# A nanobody interface on a helical Hpt domain

The target, an Hpt domain-containing protein from Aquirhabdus, poses a mixed chemical problem. Its helices present leucine and aromatic side chains among carboxylates and small polar groups, so a binder must cover nonpolar surface while accommodating the charges nearby. All structures and outcomes here are computational predictions, not laboratory measurements.

Target sequence: MSISNNAQINELQSLLGKDGFQGFLSSYLNDSQSYMKTIQSAYEQNDNALGLTAVHSLKGEIANIGATELGTLCQKLEIEFKAGQLKNSDVIIQAIQDELQKVNSSLRELL

Starting nanobody: QVQLVESGGGLVQPGRSLRLSCAASGYDLDGQAIAWYRQAPGKQRELVASIYSLGGTNYADSVKGRFTISRDNGKNTVYLQMNSLKPEDTAVYYCNVISQKYWGQGTQVTVSS

Computed backbone of the complex, before any changes:
């Protein structure tokens, strides 16, 4: 089932109303992209503290929309930044980017 | 489930101000979108204000220019500053993480002479 039709998104639309949901969705699309860019920059610069903060915030955004598989990927990356041992971070970052693009493309259709 | 506790309500005269607090314990609000809602007697709960993870905000038309939502990540707390209060603002006020559907007890705001 696509993210645009999942129970979490439907519940948000009902709870927030049309204008509230549009405001939330617009902010989510911008903020999640900003966190993704920060994650990539933090990984490239070996800035584990920045990476941890950014992926933690992205995980919070993902929880709001109910994208549980993407949330699991974010949690895996969070663990690596916290430990400071980036064994699989490049693969996990690519998986997050790919899945985030798919999720966000579906959500843009609701604007 | 995230649990948030509202406080700061009270009985005030029209034109006065109140500041509501929404505090989380045991859960980090960073990255979360947070909203204030209110429910007056006999009415449906309505969205009052939202604050998003990077600071964007949204307000109901009835409160624009009078209410301000803000967050202090260091205190894990979201605030609703309510100025120029009117009797029509009388309600129980609730805060919630935008993705959550469970409600606490809220905090009562009563605006009356």
């Amino acid at each position: 089932m696509s993210i645009s039709n999942n129970a979490q998104i439907n519940e948000l639309q009902s709870l927030l109303g049309k204008d509230g949901f549009q405001g939330f969705l617009s902010s989510y699309l911008n903020d999640s992209q900003s966190y993704m860019k920060t994650i990539q920059s933090a990984y490239e610069q070996n800035d584990n503290a920045l990476g941890l903060t950014a992926v933690h915030s992205l995980k919070g955004e993902i929880a709001n929309i109910g994208a549980t598989e993407l949330g699991t990927l974010c949690q895996k990356l969070e663990i690596e930044f916290k430990a400071g041992q980036l064994k699989n971070s490049d693969v996990i970052i690519q998986a997050i980017q790919d899945e985030l693009q798919k999720v966000n493309s579906s959500l843009r259709e609701l604007l | 489930q995230v649990q948030l506790v509202e406080s700061g309500g009270g009985l005030v005269q029209p034109g006065r101000s109140l500041r509501l607090s929404c505090a989380a314990s045991g859960y980090d609000l960073d990255g979360q979108a947070i909203a204030w809602y209110r429910q007056a007697p006999g009415k449906q709960r309505e969205l009052v204000a939202s604050i998003y993870s990077l600071g964007g905000t949204n307000y109901a038309d009835s409160v624009k220019g009078r209410f301000t939502i803000s967050r202090d990540n260091g205190k894990n707390t979201v605030y609703l500053q309510m100025n120029s209060l009117k009797p029509e603002d009388t309600a129980v006020y609730y805060c919630n993480v935008i993705s959550q559907k469970y409600w606490g007890q809220g905090t009562q705001v009563t605006v009356s002479s």

Residues are numbered sequentially along each chain, not by an antibody scheme. Every mutation is made in the nanobody, on the running best.

## CDR1 at the interface

The first design makes A33E in CDR1, where alanine rests against target F24. Of the two, the variant is predicted to bind better than the starting nanobody, and it becomes the running best. Glutamate keeps the F24 contact and adds a hydrogen bond to target N64, which plausibly outweighs placing its charge near the target's acidic D31 and E61.

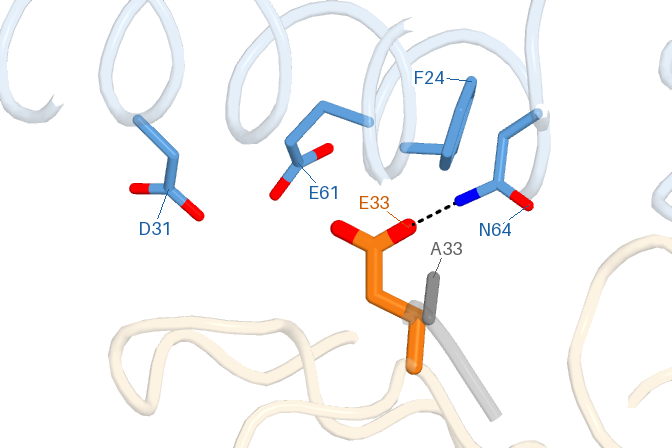
A33E with target F24, D31, E61 and N64; close-ups show the old side chain in gray, the new in orange and target residues in blue. Dashes in these pictures mark polar contacts in a single prediction; the text follows the consensus of the predictions, so the two can differ.

## The CDR2 and CDR3 loops

L54Y changes a CDR2 leucine that lies against target D31 and Y35 and hydrogen-bonds to D31 through its backbone. Computationally, this binder compares very unfavorably with the running best. No reliable pose emerges, so poor accommodation of the rigid ring is only a conjecture.

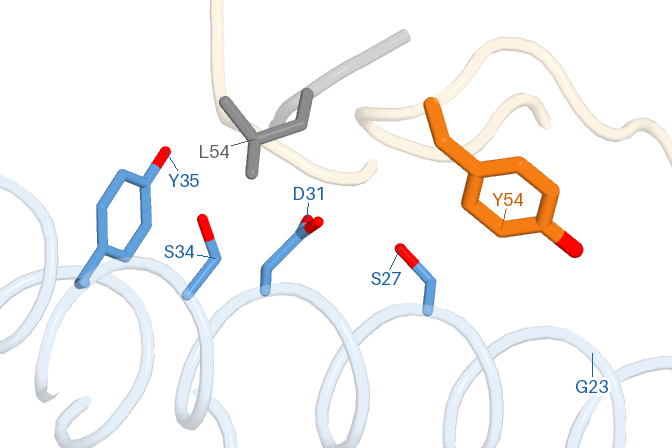
L54Y with target S27, D31, S34 and Y35.

In CDR3, S99Q lengthens a serine that touches and hydrogen-bonds to target N64. The mutation is predicted to reduce affinity sharply, and the complex cannot be modelled with confidence. Glutamine can also form hydrogen bonds, but its amide may extend too far for this partner.

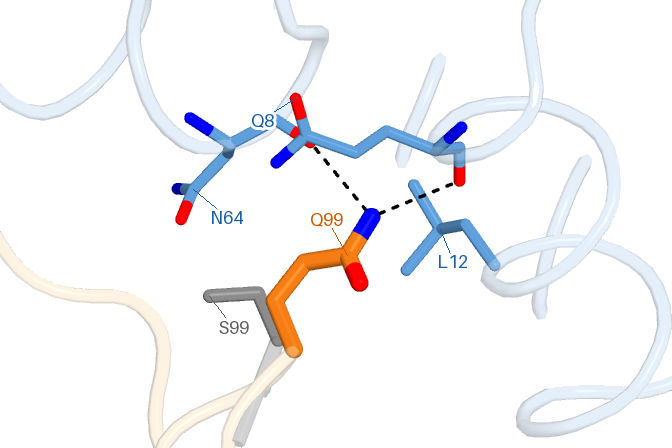
S99Q with target Q8, L12 and N64.

L54I replaces the leucine beside target D31 and Y35 with its isomer. The running best is by far the better predicted binder, and the variant's placement is uncertain. With size unchanged, branching next to the backbone is a likely culprit.

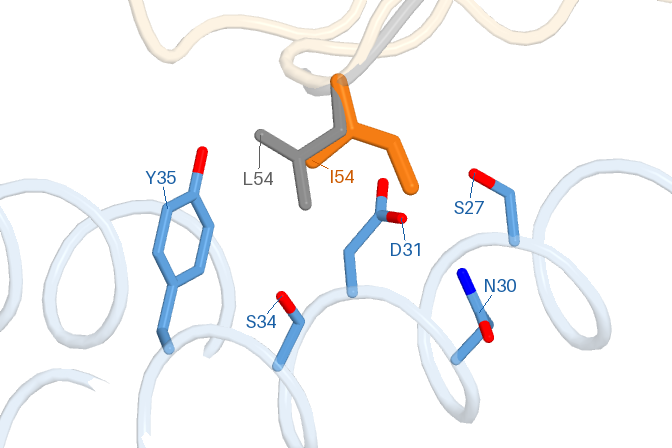
L54I laid onto the earlier pose, with target D31, S34 and Y35.

L54M puts an unbranched chain at the same site. Its computed binding is comparable to that of the running best, so leucine stays. Methionine touches target D31, S34 and Y35, though the backbone hydrogen bond is absent. Its flexibility may permit a fit that tyrosine and isoleucine cannot achieve.

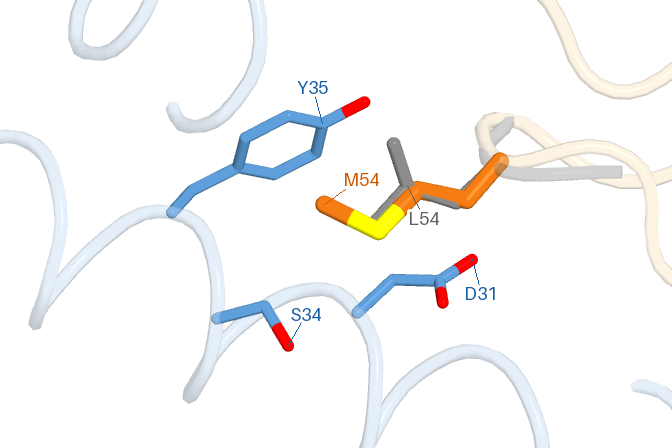
L54M with target D31, S34 and Y35.

I98V shortens a CDR3 isoleucine that contacts target L16 and F24. The predicted effect is a large loss of affinity, with no trustworthy pose. Even one carbon fewer may leave this hydrophobic patch underfilled.

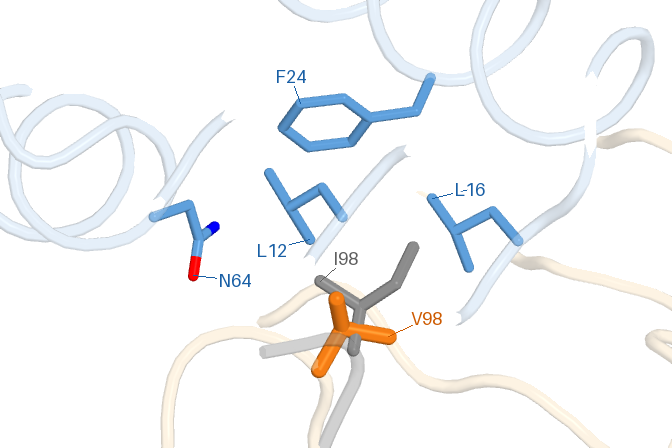
I98V laid onto the earlier pose, with target L12, L16, F24 and N64.

S53H introduces a ring in CDR2, where serine sits against target Y35 and hydrogen-bonds to it. The running best is expected to bind much better. The variant finds no convincing placement, perhaps because imidazole is too large for the space serine occupies.

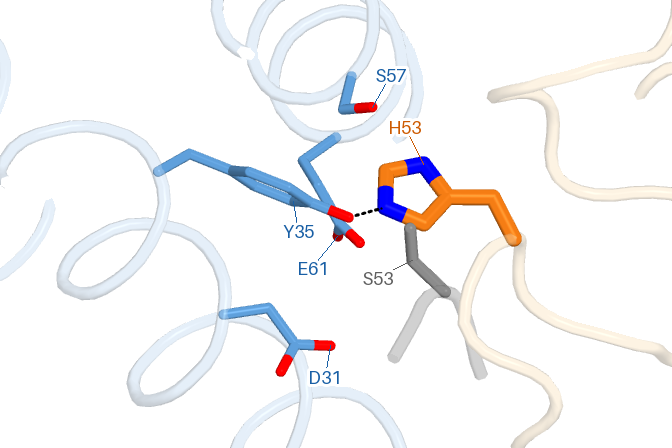
S53H with target D31, Y35, S57 and E61.

## Around target F24 and the acidic residues

E33Y replaces the glutamate that touches target F24, bonds to N64 and lies near D31 and E61. Computationally, it binds far less favorably than the running best. Tyrosine contacts target L16 and F24, and binder I98 reaches target L12. However, position 33 and binder S99 both lose target N64, and binder Y52 loses its hydrogen bond to the F24 backbone. The ring seems to gain nonpolar contact by disturbing its neighbors.

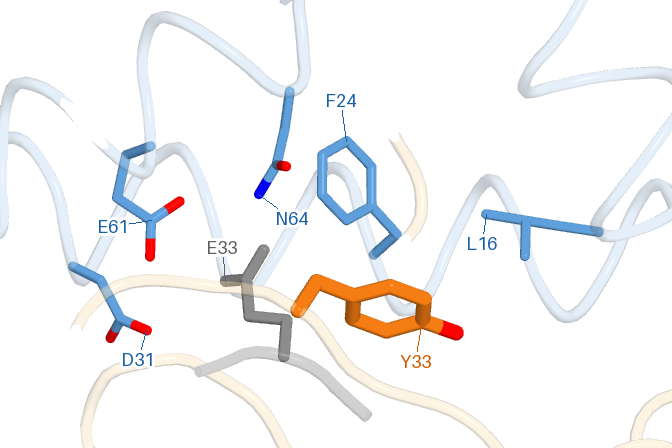
E33Y with target L16, F24, D31, E61 and N64.

Y52W enlarges the CDR2 tyrosine that covers target G23, F24 and S27 and hydrogen-bonds to the F24 backbone. The mutation is predicted to weaken binding greatly and yields no dependable pose. Indole's extra width or the missing hydroxyl could be responsible.

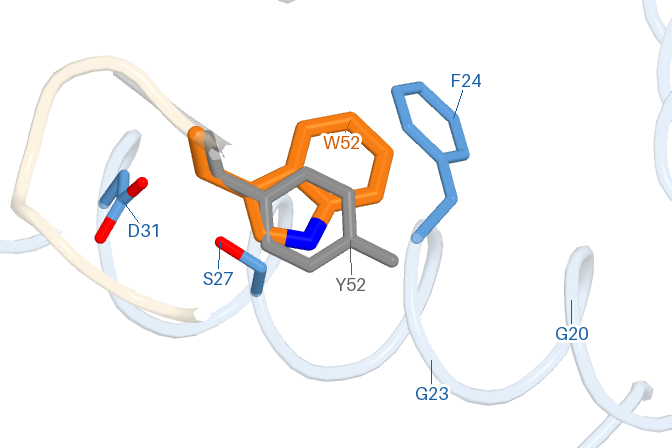
Y52W laid onto the earlier pose, with target G23, F24 and S27.

N58F replaces a CDR2 asparagine that only grazes target D19, G20 and G23. The variant is the better predicted binder and becomes the running best. Phenylalanine settles against D19 and G20. Glycine leaves the helix surface exposed, which probably suits a flat ring.

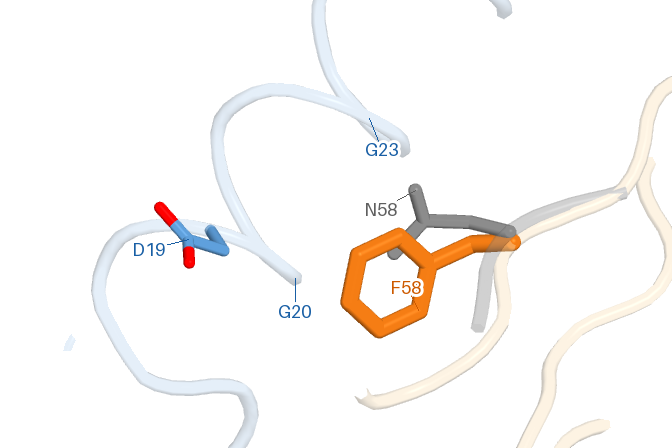
N58F with target D19, G20 and G23.

E33H removes the negative charge near target D31 and E61, replacing the glutamate that bonds to N64. Computed binding compares unfavorably with the running best. Histidine touches target F24 and E61 and hydrogen-bonds to E61, while binder Y52 gains a bond to the target G23 backbone. These contacts do not explain the decline, although ring bulk may again be a cost.

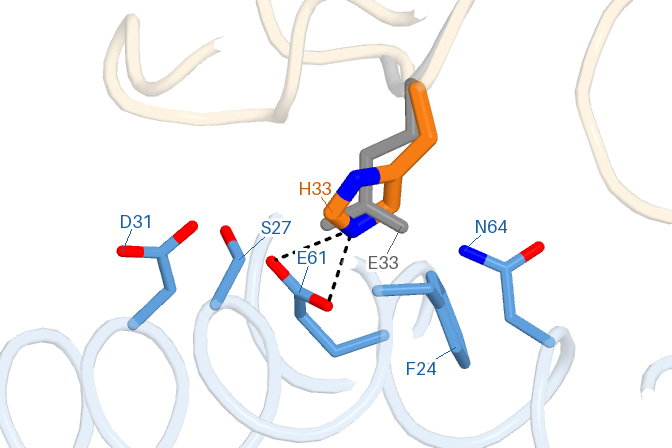
E33H with target F24, D31, E61 and N64.

E33S exchanges that same glutamate for a small hydroxyl-bearing residue. The mutation is predicted to enhance affinity and is carried forward. Serine hydrogen-bonds to target E61, and binder S53 trades its own bond to E61 for close contact. Since histidine also bonds to E61, serine's advantage probably lies in doing so with little bulk while relieving the charge repulsion.

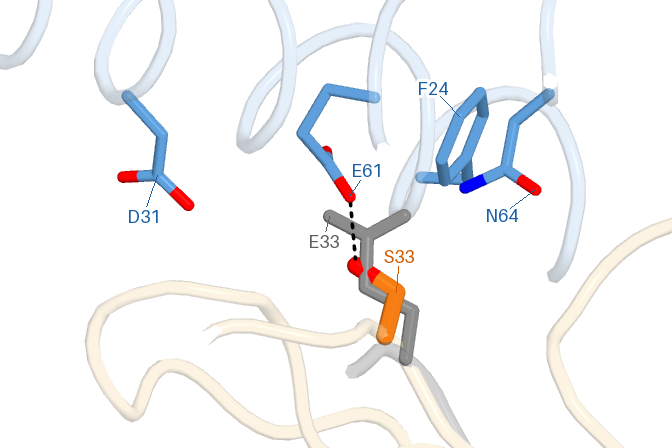
E33S with target F24, D31, E61 and N64.

## CDR3 beside target N64

I98F enlarges the isoleucine now touching target L16, F24 and N64. Neither design is predicted to bind better, so isoleucine remains. Phenylalanine keeps those contacts, adds target L12 and forms a backbone hydrogen bond to target Q8. Binder L47 and S99 reach target G20 and A63, respectively, and S99 now bonds to N64 through its backbone. The patch apparently tolerates extra volume without rewarding it.

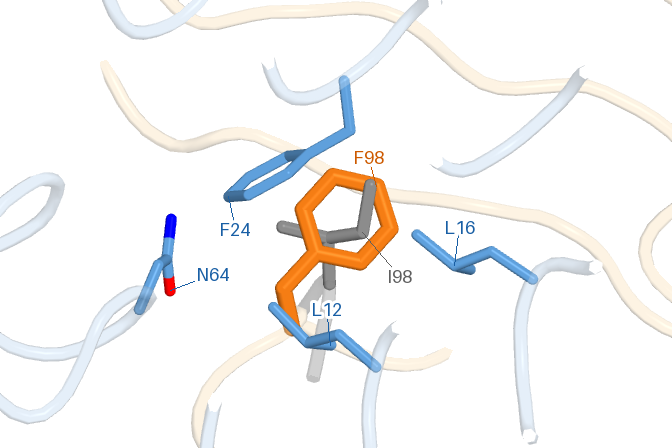
I98F with target L12, L16, F24 and N64.

V97T adds polarity to a valine that merely brushes target N64. Computationally, it binds comparably to the running best and is not retained. Threonine makes no persistent target contact, although binder L47 and I98 gain contacts with target G20 and L12, respectively. A similarly shaped side chain at so peripheral a position probably changes little.

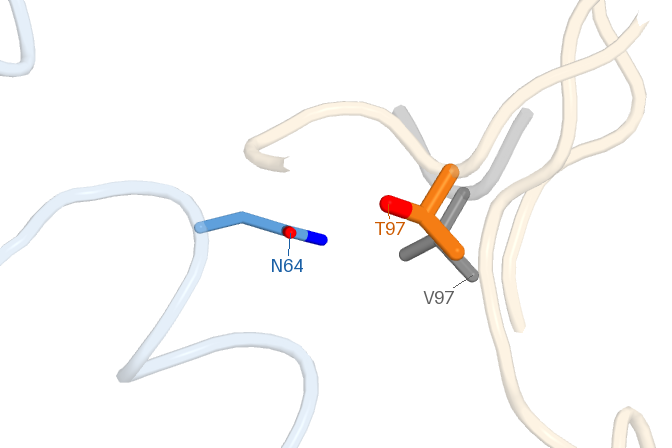
V97T with target N64.

## The serines facing target E61

S33G removes the side chain that hydrogen-bonds to target E61. Predicted affinity falls, and serine stays. Glycine has no lasting target contact, and binder S53 reverts to hydrogen-bonding with E61. Smallness alone thus seems insufficient: the hydroxyl probably matters, though glycine may also loosen the loop.

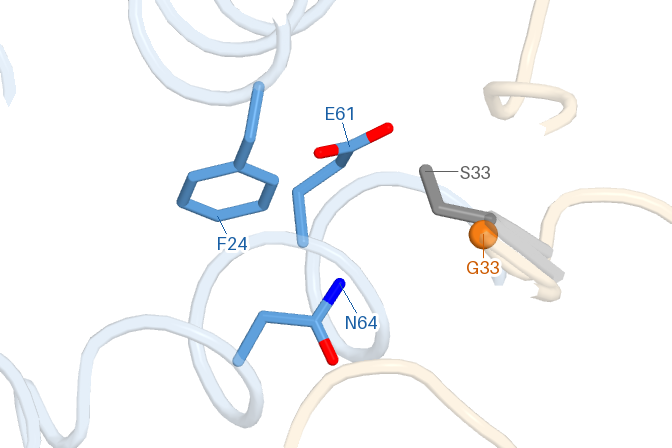
S33G with target F24, E61 and N64.

S53K places a positive charge where serine touches target D31, Y35 and E61 and bonds to Y35. The running best is much the stronger predicted binder. Lysine retains only the E61 contact, and the hydrogen bonds from binder S33 to target E61 and from the binder L54 backbone to target D31 disappear. The long chain probably disrupts a closely fitted polar network.

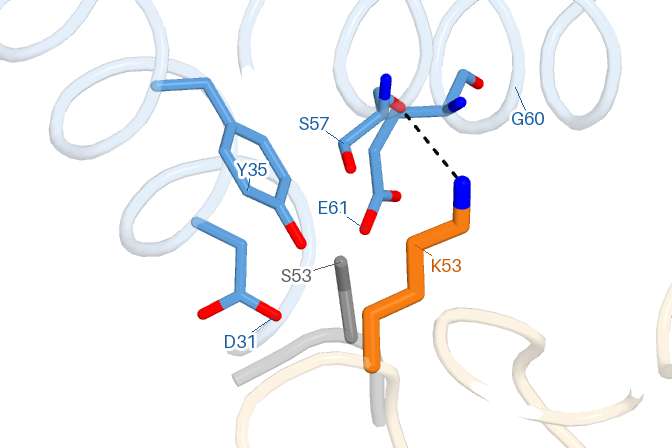
S53K with target D31, Y35, G60 and E61.

S53R substitutes arginine for the same serine between target D31, Y35 and E61. Its computed binding is far poorer than that of the running best. Arginine contacts target G60 and E61, hydrogen-bonding to the G60 backbone and forming a salt bridge with E61, while binder L47 reaches target G20. Yet the Y35 contact is gone, along with the same S33 and L54 bonds lost with lysine. Complementary charge apparently cannot compensate for excess size here.

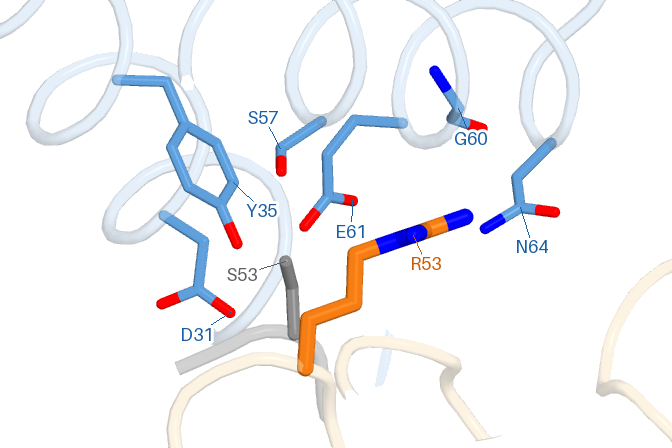
S53R with target D31, Y35, G60 and E61.

## What the target asks of a binder

The best design overall carries A33S and N58F. It has a confidently modelled interface and is predicted to bind far better than the starting nanobody.

Final nanobody: QVQLVESGGGLVQPGRSLRLSCAASGYDLDGQSIAWYRQAPGKQRELVASIYSLGGTFYADSVKGRFTISRDNGKNTVYLQMNSLKPEDTAVYYCNVISQKYWGQGTQVTVSS

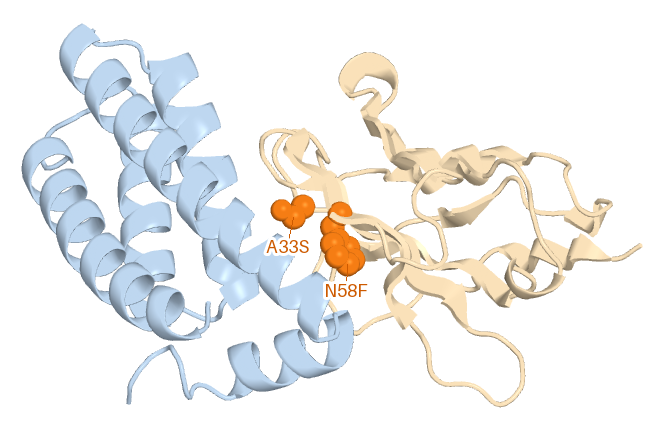
The final complex, with the target in pale blue, the binder in pale orange and side chains that differ from the start as orange spheres.

Over target L16 and F24, the predictions favor a substantial hydrophobe at binder position 98, either isoleucine or phenylalanine. They favor tyrosine at binder 52 along target G23 to S27, and phenylalanine at binder 58 over target D19 and G20. Against target D31 and Y35, binder 54 accepts leucine or methionine.

In the untested framework, binder Y37, L47 and W103 cover the target's L15 and L16 patch. Also untested are a salt bridge between binder K101 and target E11, and a possible repulsion between binder D61 and target D19.

At the polar contacts, the predictions favor small hydrogen-bonding side chains: serines at binder 33, 53 and 99, bonded to target E61, Y35 and N64, respectively. They disfavor rings or glycine at 33, bulk at 53 even when positively charged, and glutamine at 99, as well as tryptophan at 52, tyrosine or isoleucine at 54, and valine at 98.